Target, arsenate reductase from a Flavobacteriales bacterium (possibly a single domain of it): MKIYHNPRCSKSRNTLSALQQKSNNIEVIFYLKTSFKKNEILDILKKLNKNPFELIRKQEKIWKEKYQKRNITDQNEIIRILIKHPILIERPILIGEKFGVIGRDIESIEQFFHQEGI

Starting binder, a nanobody of 119 residues: QVQLVESGGGLVQPGGSLRLSCAASGSAVRLYGVGWYRQAPGEQRESVASMLVNGSTSYADSVKGRFTISRDNAKNTVALQMNSLKPEDTAVYYCHADGLDDDDDDQYWGQGTQVTVSS

Co-folded model of the target and the binder:
């Protein structure tokens, strides 16, 4: 199992703690330092069952200043932007073998535990 | 390194249909995010349809329900079916392929094909 983690985010820290109490087999990915490869983001989107626009943290300063007014509709351009600016990606992301969630609420975290059998 | 060549543009009456085709060579189109952009005189180039590598599609609001992007991996082509055409759809249409890298050099464009919607 993987968690895409931002240690400066309280929801990311709380979700990591909850996951660590359920399993010893967790890869913690500090995505702001390692960044993403294109195939990695595509796999995440598939497991989340989400389009790229649903990953965007629209409150981030860089989104508001550089991208918001462009009214981008090209999904491929959004993926390119998220790779370039990983801070824009909603966190934390929990990734199992065939399923993933954005682990920001208890319902999503519990759904992930159920799907992974933990 | 993919090369893209569009075809199928032309003059059509309002309410008509056109099918644009984009032939890819040099690489398999299924390895790229693909899309169609358009540019009208005096306007910025805008995305009208996009498709992820996994086949998921998205459309600009102005064309939803009228335009359909498709990909044929066996023929190595991308297509845009345009129905219920309006004068506002008049533009040069460009095929686009994106390697999904943060480097702008991994994006490829066709030469464009003119679509004119006029009575």
């Amino acid at each position: 199992m993987k968690i895409y983690h931002n240690p400066r985010c309280s929801k990311s820290r709380n979700t990591l703690s909850a996951l660590q109490q359920k399993s010893n087999n967790i890869e913690v990915i500090f995505y702001l330092k390692t960044s993403f490869k294109k195939n990695e983001i595509l796999d995440i989107l598939k497991k989340l069952n989400k389009n790229p626009f649903e990953l965007i943290r629209k409150q981030e300063k860089i989104w508001k200043e550089k991208y918001q007014k462009r009214n981008i509709t090209d999904q491929n351009e959004i993926i390119r932007i998220l790779i370039k600016h990983p801070i824009l990606i909603e966190r934390p992301i929990l990734i199992g073998e065939k399923f993933g969630v954005i682990g920001r609420d208890i319902e999503s975290i519990e759904q992930f535990f159920h799907q992974e059998g933990i | 390194q993919v090369q893209l060549v569009e075809s199928g543009g032309g003059l059509v009456q309002p309410g008509g249909s056109l099918r644009l085709s984009c032939a890819a060579s040099g690489s398999a189109v299924r390895l790229y995010g693909v899309g169609w952009y358009r540019q009208a005189p005096g306007e910025q180039r805008e995305s009208v349809a996009s498709m992820l590598v996994n086949g998921s599609t998205s459309y600009a609001d102005s064309v939803k329900g009228r335009f359909t992007i498709s990909r044929d991996n066996a023929k190595n082509t991308v297509a845009l079916q345009m129905n219920s055409l309006k004068p506002e759809d008049t533009a040069v249409y460009y095929c686009h392929a994106d390697g999904l890298d943060d480097d702008d050099d991994d994006q490829y464009w066709g030469q464009g094909t003119q679509v004119t919607v006029s009575s």

Both chains are numbered sequentially from their first residue, so the nanobody positions do not follow an antibody numbering scheme. Arsenate reductases convert arsenate to arsenite. The structures here are models, and every verdict on binding is also a computational call, taken from how a structure prediction model judges the interface. Nothing is measured, and whether any of these designs really binds is unknown.

The site on the target combines helical surface with a short loop. The loop contributes T73 and D74, and the helical residues Q75 and N76 follow directly. Around them lie the nonpolar side chains of L42, P52 and I79 and the positive charges of K38 and R80. A binder therefore meets three kinds of chemistry here: polar groups that want hydrogen bonds, greasy patches that want nonpolar cover, and basic residues that favor an acid.

The starting nanobody uses all three. In CDR1, the backbone of V34 hydrogen-bonds to N76. The framework residue Y37 bonds to D74, and S47 makes a backbone bond to T73. In CDR2, S50, M51 and S56 bond along D74, Q75 and N76, while L52 covers P52 and I79 and V53 rests against L42. In CDR3, D98 forms a salt bridge with the target's R80, G99 makes a backbone bond to K38, and L100 sits against K38, N76 and I79. This design is the first reference. Each variant below is compared with the reference of the moment and replaces it only if it is predicted to bind better.

The first variant carries two substitutions, S58→N at the end of CDR2 and D102→N in CDR3. Predicted binding is improved, and both changes enter the reference. S58 only rests against the target's Q75. N58 keeps that contact and adds a side-chain hydrogen bond to the backbone of T73. N102 comes just within reach of I83, where D102 had no lasting contact, while G99 loses its backbone bond to K38. A plausible reason is that asparagine's longer, amide-bearing side chain finds a partner that serine cannot reach, but the two substitutions are not separated.

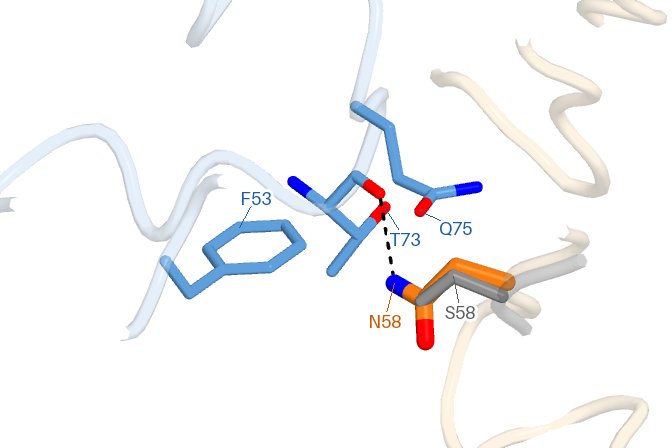
S58→N in close-up, with the old side chain in gray, the new one in orange and the target's F53, T73 and Q75 in blue. These views use one predicted model apiece and draw its polar contacts as dashes; only those that persist from model to model count as bonds in the text.

Next comes D98→W, in CDR3. The variant is predicted to weaken binding severely, and the reference stands. D98 lies against N76 and pairs its negative charge with the positive charge of R80. For W98 the model settles on no reliable placement, so there are no new contacts to interpret. The likely problem is that tryptophan is large and uncharged, and cannot replace the salt bridge.

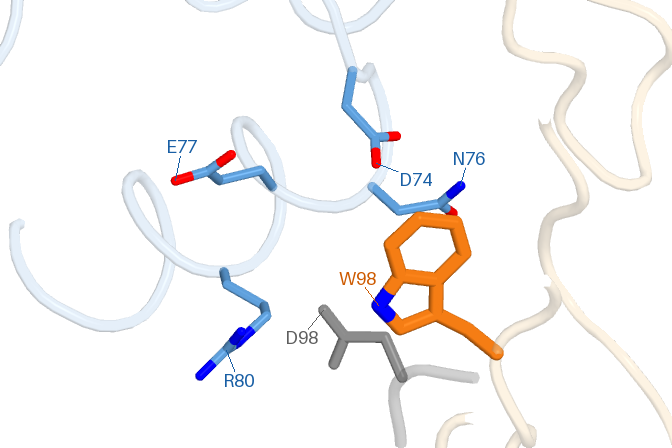
D98→W in close-up, with the target's D74, N76, E77 and R80.

D101→S changes another CDR3 acid to a small polar residue. In silico it outperforms the reference and becomes the new one. D101 touches the target through its backbone, which bonds to R80; S101 makes a backbone bond to K38 instead. Nearby, G99 regains its backbone bond to K38, the side chain of N102 bonds to the backbone of F36, and S50 gains a side-chain bond to Q75. The inference is that the acidic side chain at 101 is dispensable, since its contact never depended on the charge.

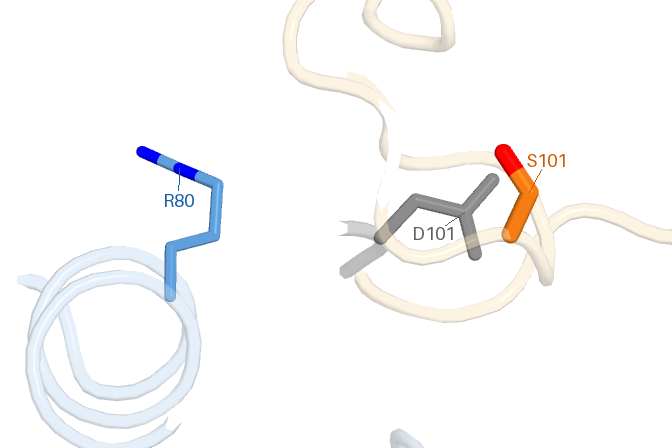
D101→S in close-up, with the target's R80.

M51→V shortens a nonpolar side chain in the middle of CDR2. Predicted binding is reduced, and methionine stays. The residue's own contact survives, because the bond to N76 comes from the backbone in both cases. The differences are in its neighbors: S50 and S56 lose their hydrogen bonds to Q75, and G99 loses its bond to K38, while L31 and L100 pick up contacts with K38. Perhaps the smaller valine supports the loop less well, though the contacts alone do not prove it.

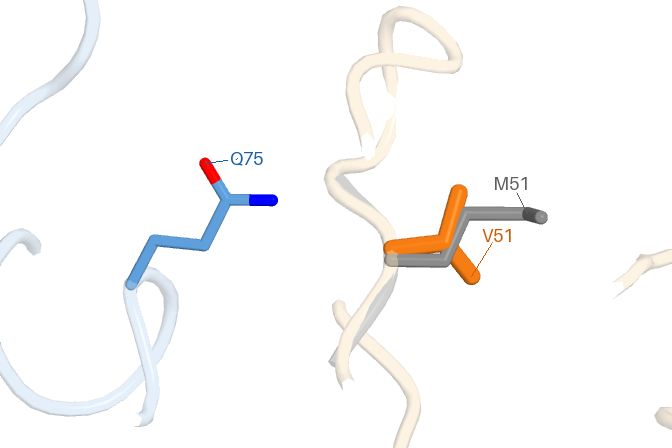
M51→V in close-up, with the target's Q75.

D98→K returns to the acid of CDR3 and reverses its charge. The variant underperforms in silico by a wide margin and is dropped. In the reference, D98 now forms salt bridges with both K38 and R80. With lysine in its place, the model offers no pose it can trust. Charge is the natural explanation: a positive side chain would face two positive residues of the target.

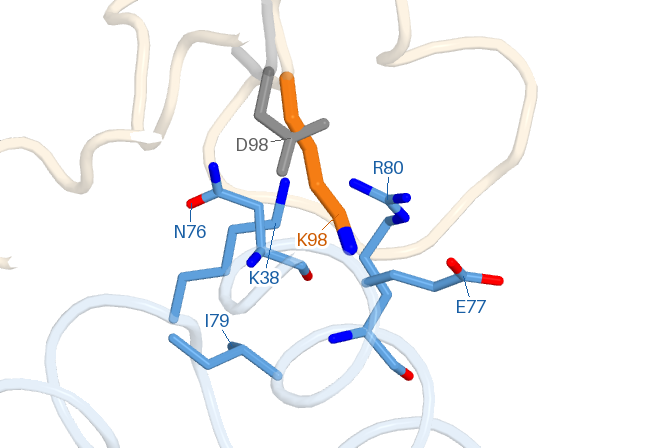
D98→K in close-up, the variant laid onto the earlier design's pose, with the target's K38, N76, E77, I79 and R80.

V53→R puts a long, positively charged side chain in CDR2 where a small nonpolar one stood. Predicted binding is essentially unchanged, so the reference keeps valine. Both residues lie against L42, and arginine can do so because much of its side chain is hydrocarbon. Elsewhere Q107 gains a hydrogen bond to R80 and N102 loses one to the backbone of K38, which may roughly cancel.

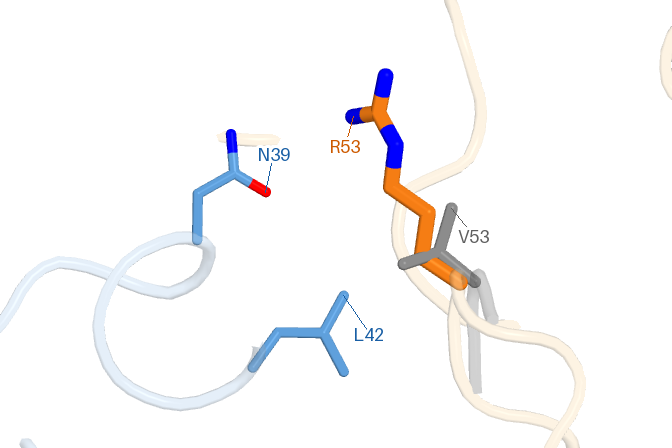
V53→R in close-up, with the target's N39 and L42.

One position along, N54→R makes a similar change to a residue with no lasting contact of its own. Again predicted binding is level with the reference, and the substitution is not carried forward. R54 does reach the target, resting on L42 and bonding through its side chain to the backbone there. The new contact earns no predicted gain, and the contact pattern does not say why.

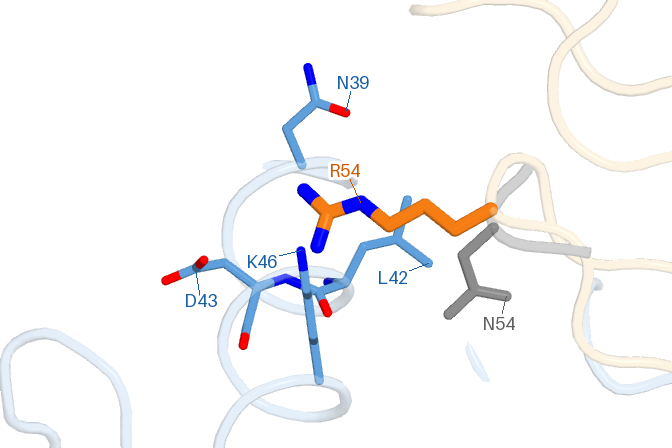
N54→R in close-up, with the target's N39, L42, D43 and K46.

The following variant makes four substitutions at once: S50→N and L52→F in CDR2, G99→Y and L100→Q in CDR3. It is predicted to bind far more weakly, and none is kept. In the reference, S50 is bonded to Q75 and lies on D74, L52 covers P52, Q75, N76 and I79, G99 bonds to K38 through its backbone, and L100 makes only light contact with K38 and N39. None of the four replacements is placed with confidence. Added bulk in a closely fitted region is a reasonable suspect, but no single substitution can be blamed.

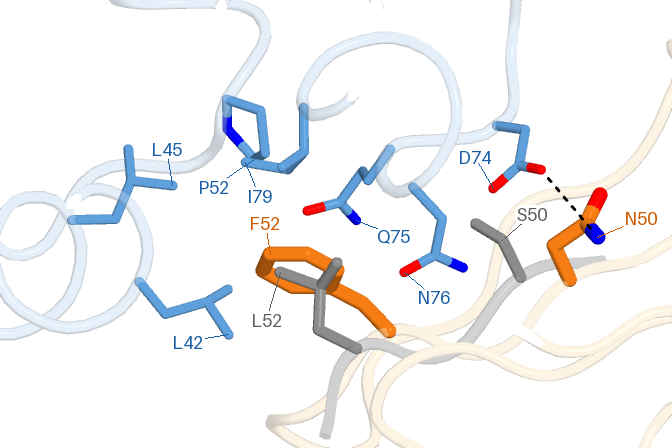
L52→F and S50→N in close-up, with the target's L42, L45, P52, D74, Q75, N76 and I79.

G33→P in CDR1 and S50→G in CDR2 come as a pair. Predicted binding falls sharply, and the reference holds. G33 makes slight contact with N76, whereas S50 holds Q75 and leans on D74. The model has no dependable position for either new residue. Glycine at 50 has no side chain to hydrogen-bond with, and proline at 33 is bulkier and more rigid than glycine; either could contribute.

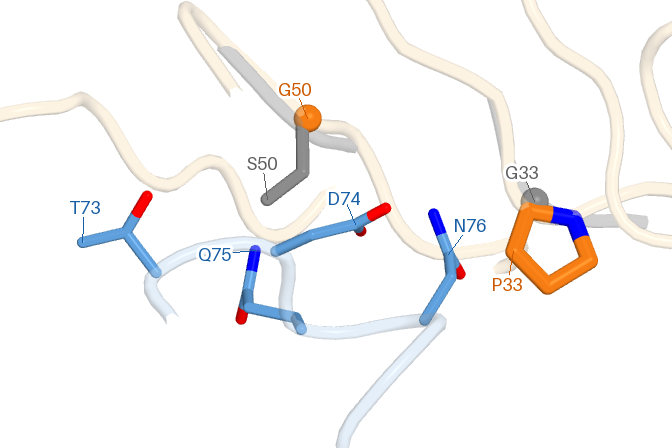
S50→G and G33→P in close-up, the variant laid onto the earlier design's pose, with the target's T73, D74, Q75 and N76.

Y32→V, in CDR1, exchanges an aromatic side chain for a smaller aliphatic one. The model calls it a draw, and tyrosine remains. Both side chains lie against K38 and L42, although the variant loses the backbone bond from M51 to N76. It seems that this spot needs nonpolar cover more than it needs an aromatic ring.

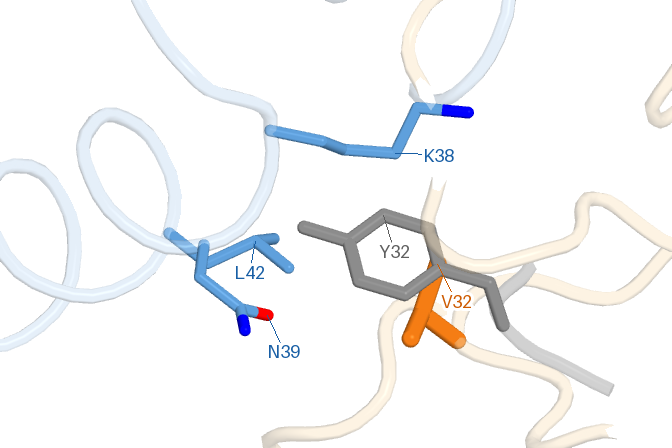
Y32→V in close-up, with the target's K38, N39 and L42.

Another set of four combines V34→E in CDR1 with D98→N, N102→W and Q107→D in CDR3. The variant is predicted to be much the weaker binder, and the reference is untouched. It alters a residue that bonds to N76 by its backbone, the acid paired with K38 and R80, an asparagine bonded to the backbones of F36 and K38, and a glutamine resting on R80. The model commits to no position for any replacement. Loss of the charge at 98 is one likely contributor, since asparagine is neutral, but the set cannot be untangled.

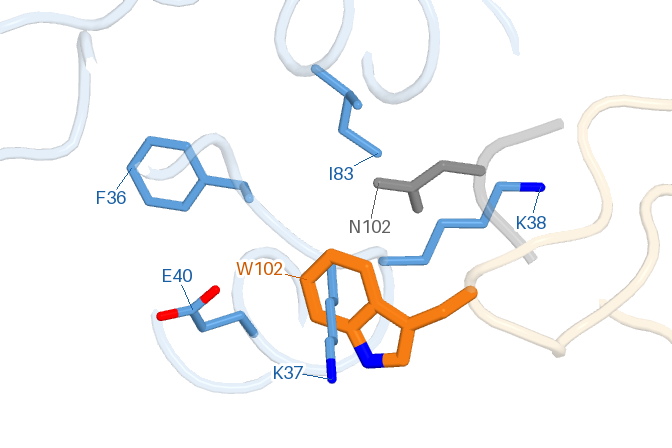
N102→W in close-up, the variant laid onto the earlier design's pose, with the target's F36, K37, K38, E40 and I83.

R30→S, S56→I, N58→S and S101→Y spread four substitutions over the three CDRs. Predicted binding is greatly reduced, and all four are set aside. Here the contacts can be read. S56 loses its side-chain bond to Q75 and keeps only the backbone one, N58 gives up its bond to the T73 backbone, S101 exchanges a backbone bond to K38 for a glancing touch, and N102 drops its bonds to F36 and K38. Residue 30 has no lasting contact either way. Lost polar contacts offer a fair explanation, shared among the changes.

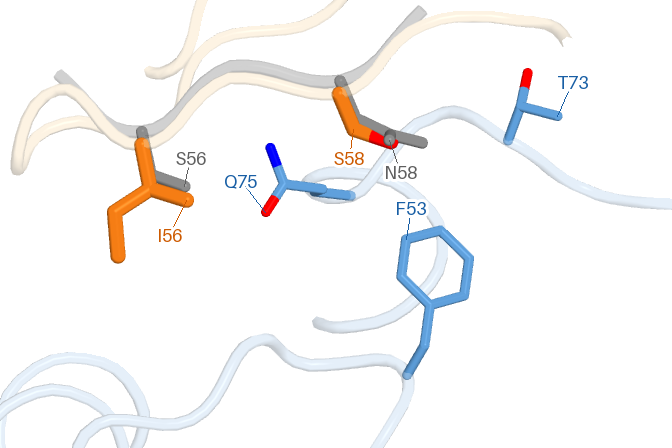
N58→S and S56→I in close-up, with the target's F53, T73 and Q75.

G33→M tests the CDR1 glycine alone. The variant is predicted to weaken binding drastically, so glycine stays. G33 has only a faint contact with N76, and M33 has no pose the model stands behind. Since the residue gives so little contact, the more likely issue is space: a long side chain is placed where there was none.

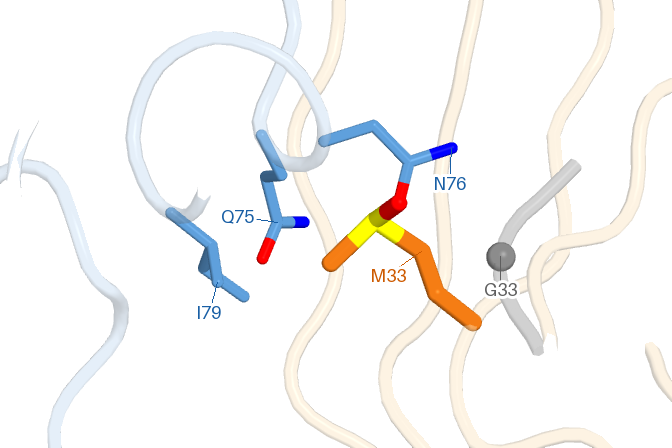
G33→M in close-up, with the target's Q75, N76 and I79.

V53→T in CDR2 and G99→S in CDR3 are tried together. In silico the pair falls short of the reference, which is retained. T53 scarcely meets L42, while S99 keeps the backbone bond to K38. The side-chain bonds of S50 to Q75 and of N102 to F36 and K38 are also gone. Threonine is more polar than valine and may suit L42 less, but the pair leaves the cause open.

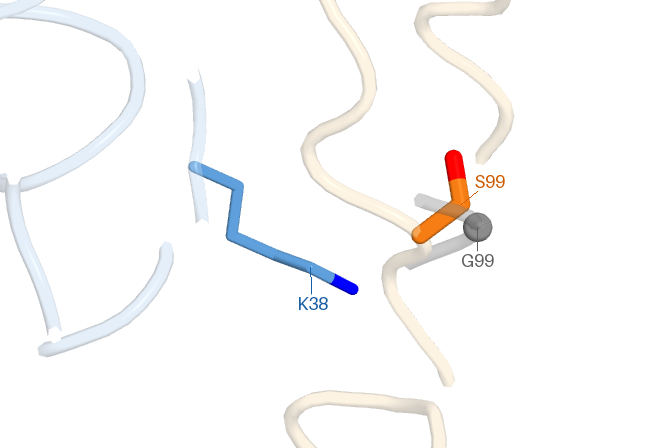
G99→S in close-up, with the target's K38.

The next variant combines S56→G and Y59→N in CDR2 with D98→G and L100→I in CDR3. Its predicted binding is far below the reference, which does not change. G98 has no lasting contact, so the salt bridges to K38 and R80 disappear. G56 keeps only its backbone bond to Q75, and N59 loses a slight touch on T73. I100 does gain contact with L42 and I79, but that does not rescue the design. The missing negative charge at 98 is the likeliest large loss, though it is not isolated here.

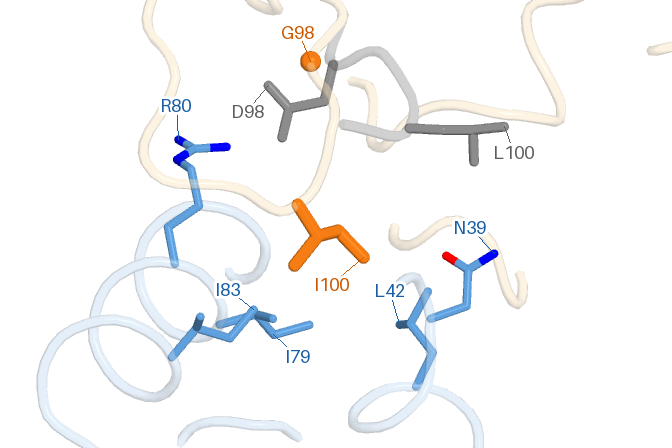
L100→I and D98→G in close-up, the old binder laid onto the new pose, with the target's N39, L42, I79, R80 and I83.

R30→S in CDR1, V53→R and N54→R in CDR2, and L100→A in CDR3 form another set of four. Predicted binding is improved, and all four enter the reference. R53 now bonds to N39 and rests on L42, and R54 lies on L42 beside it. A100 keeps a light contact with K38, and residue 30 still has none. Each arginine alone leaves the prediction level, so the gain belongs to the combination. Two long side chains covering L42 together may help, but the parts played by S30 and A100 are unknown.

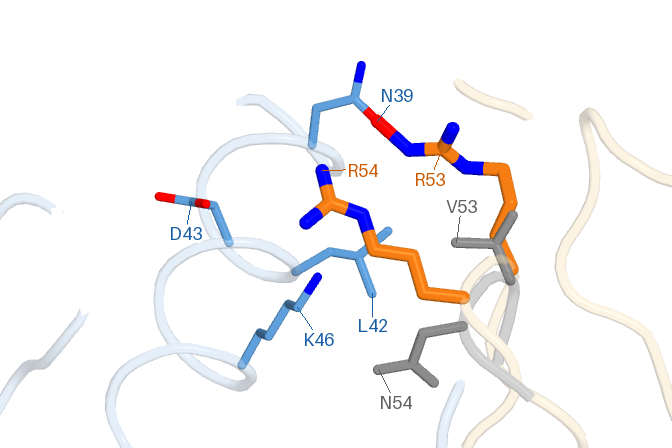
V53→R and N54→R in close-up, with the target's N39, L42, D43 and K46.

S50→T, M51→I and R54→G in CDR2 are joined by D98→G in CDR3. The model predicts a steep loss of binding, and the reference survives. The substitutions touch the serine bonded to Q75, the methionine whose backbone bonds to N76, the arginine on L42 and the acid paired with K38 and R80. No replacement receives a trustworthy placement. Removing the charge at 98 and the long side chain at 54 plausibly hurts, with the shares unresolved.

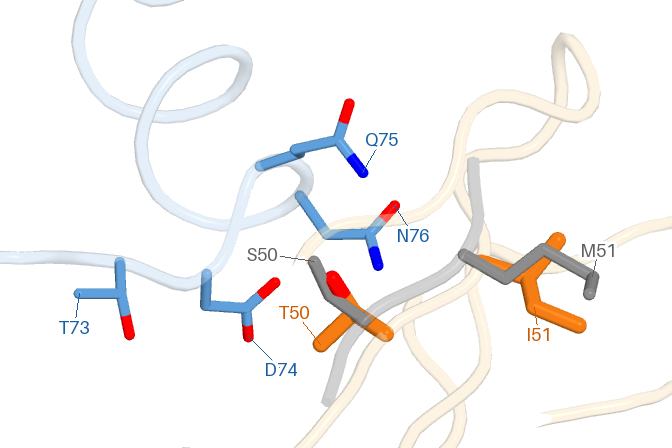
S50→T and M51→I in close-up, the variant laid onto the earlier design's pose, with the target's T73, D74, Q75 and N76.

The best design overall is the one that gained S30, R53, R54 and A100, on top of N58, N102 and S101 from earlier. Its predicted binding is much stronger than that of the starting nanobody, and its modelled interface is confident. Its sequence is: QVQLVESGGGLVQPGGSLRLSCAASGSAVSLYGVGWYRQAPGEQRESVASMLRRGSTNYADSVKGRFTISRDNAKNTVALQMNSLKPEDTAVYYCHADGASNDDDDQYWGQGTQVTVSS

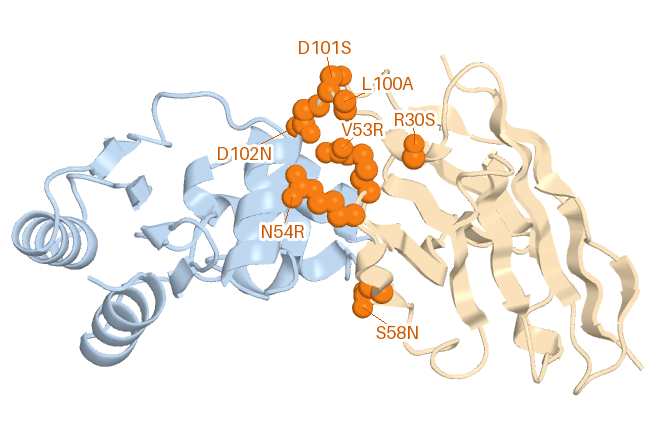
The whole final complex, with the target in pale blue, the binder in pale orange and the side chains that differ from the start as orange spheres.

What does this target want from a binder? Above all, the predictions favor an acid at 98, facing K38 and R80. Tryptophan and lysine each fail badly there on their own, and asparagine and glycine appear only in combinations that fail. The best model adds a second acidic contact, a salt bridge from D104 to the target's K84. Not every acid matters, however, since D101 gives way to serine with a predicted gain.

Along T73, D74, Q75 and N76, the predictions favor small or medium polar side chains that can hydrogen-bond: serine at 50 and 56, asparagine at 58. The evidence is softer here, because these positions were changed only alongside others. Backbone bonds from V34 and M51 to N76 and from G99 to K38 complete this part of the interface. Such a bond can survive a substitution without saving the prediction, as M51→V shows.

The nonpolar surface wants cover. L52 spans L42, P52, Q75, N76 and I79, and its one replacement, phenylalanine, came in a failed set. Over L42, paired arginines at 53 and 54 belong to the best design, though neither helps alone. Position 32 accepts tyrosine or valine equally well.

The things to avoid follow from the same evidence: positive charge or neutral bulk at 98, and any sizeable side chain at 33, where methionine alone is enough to spoil the prediction. Large changes at 50, 99 and 102 are also best treated with caution, since they appear in failed sets whose causes were never separated.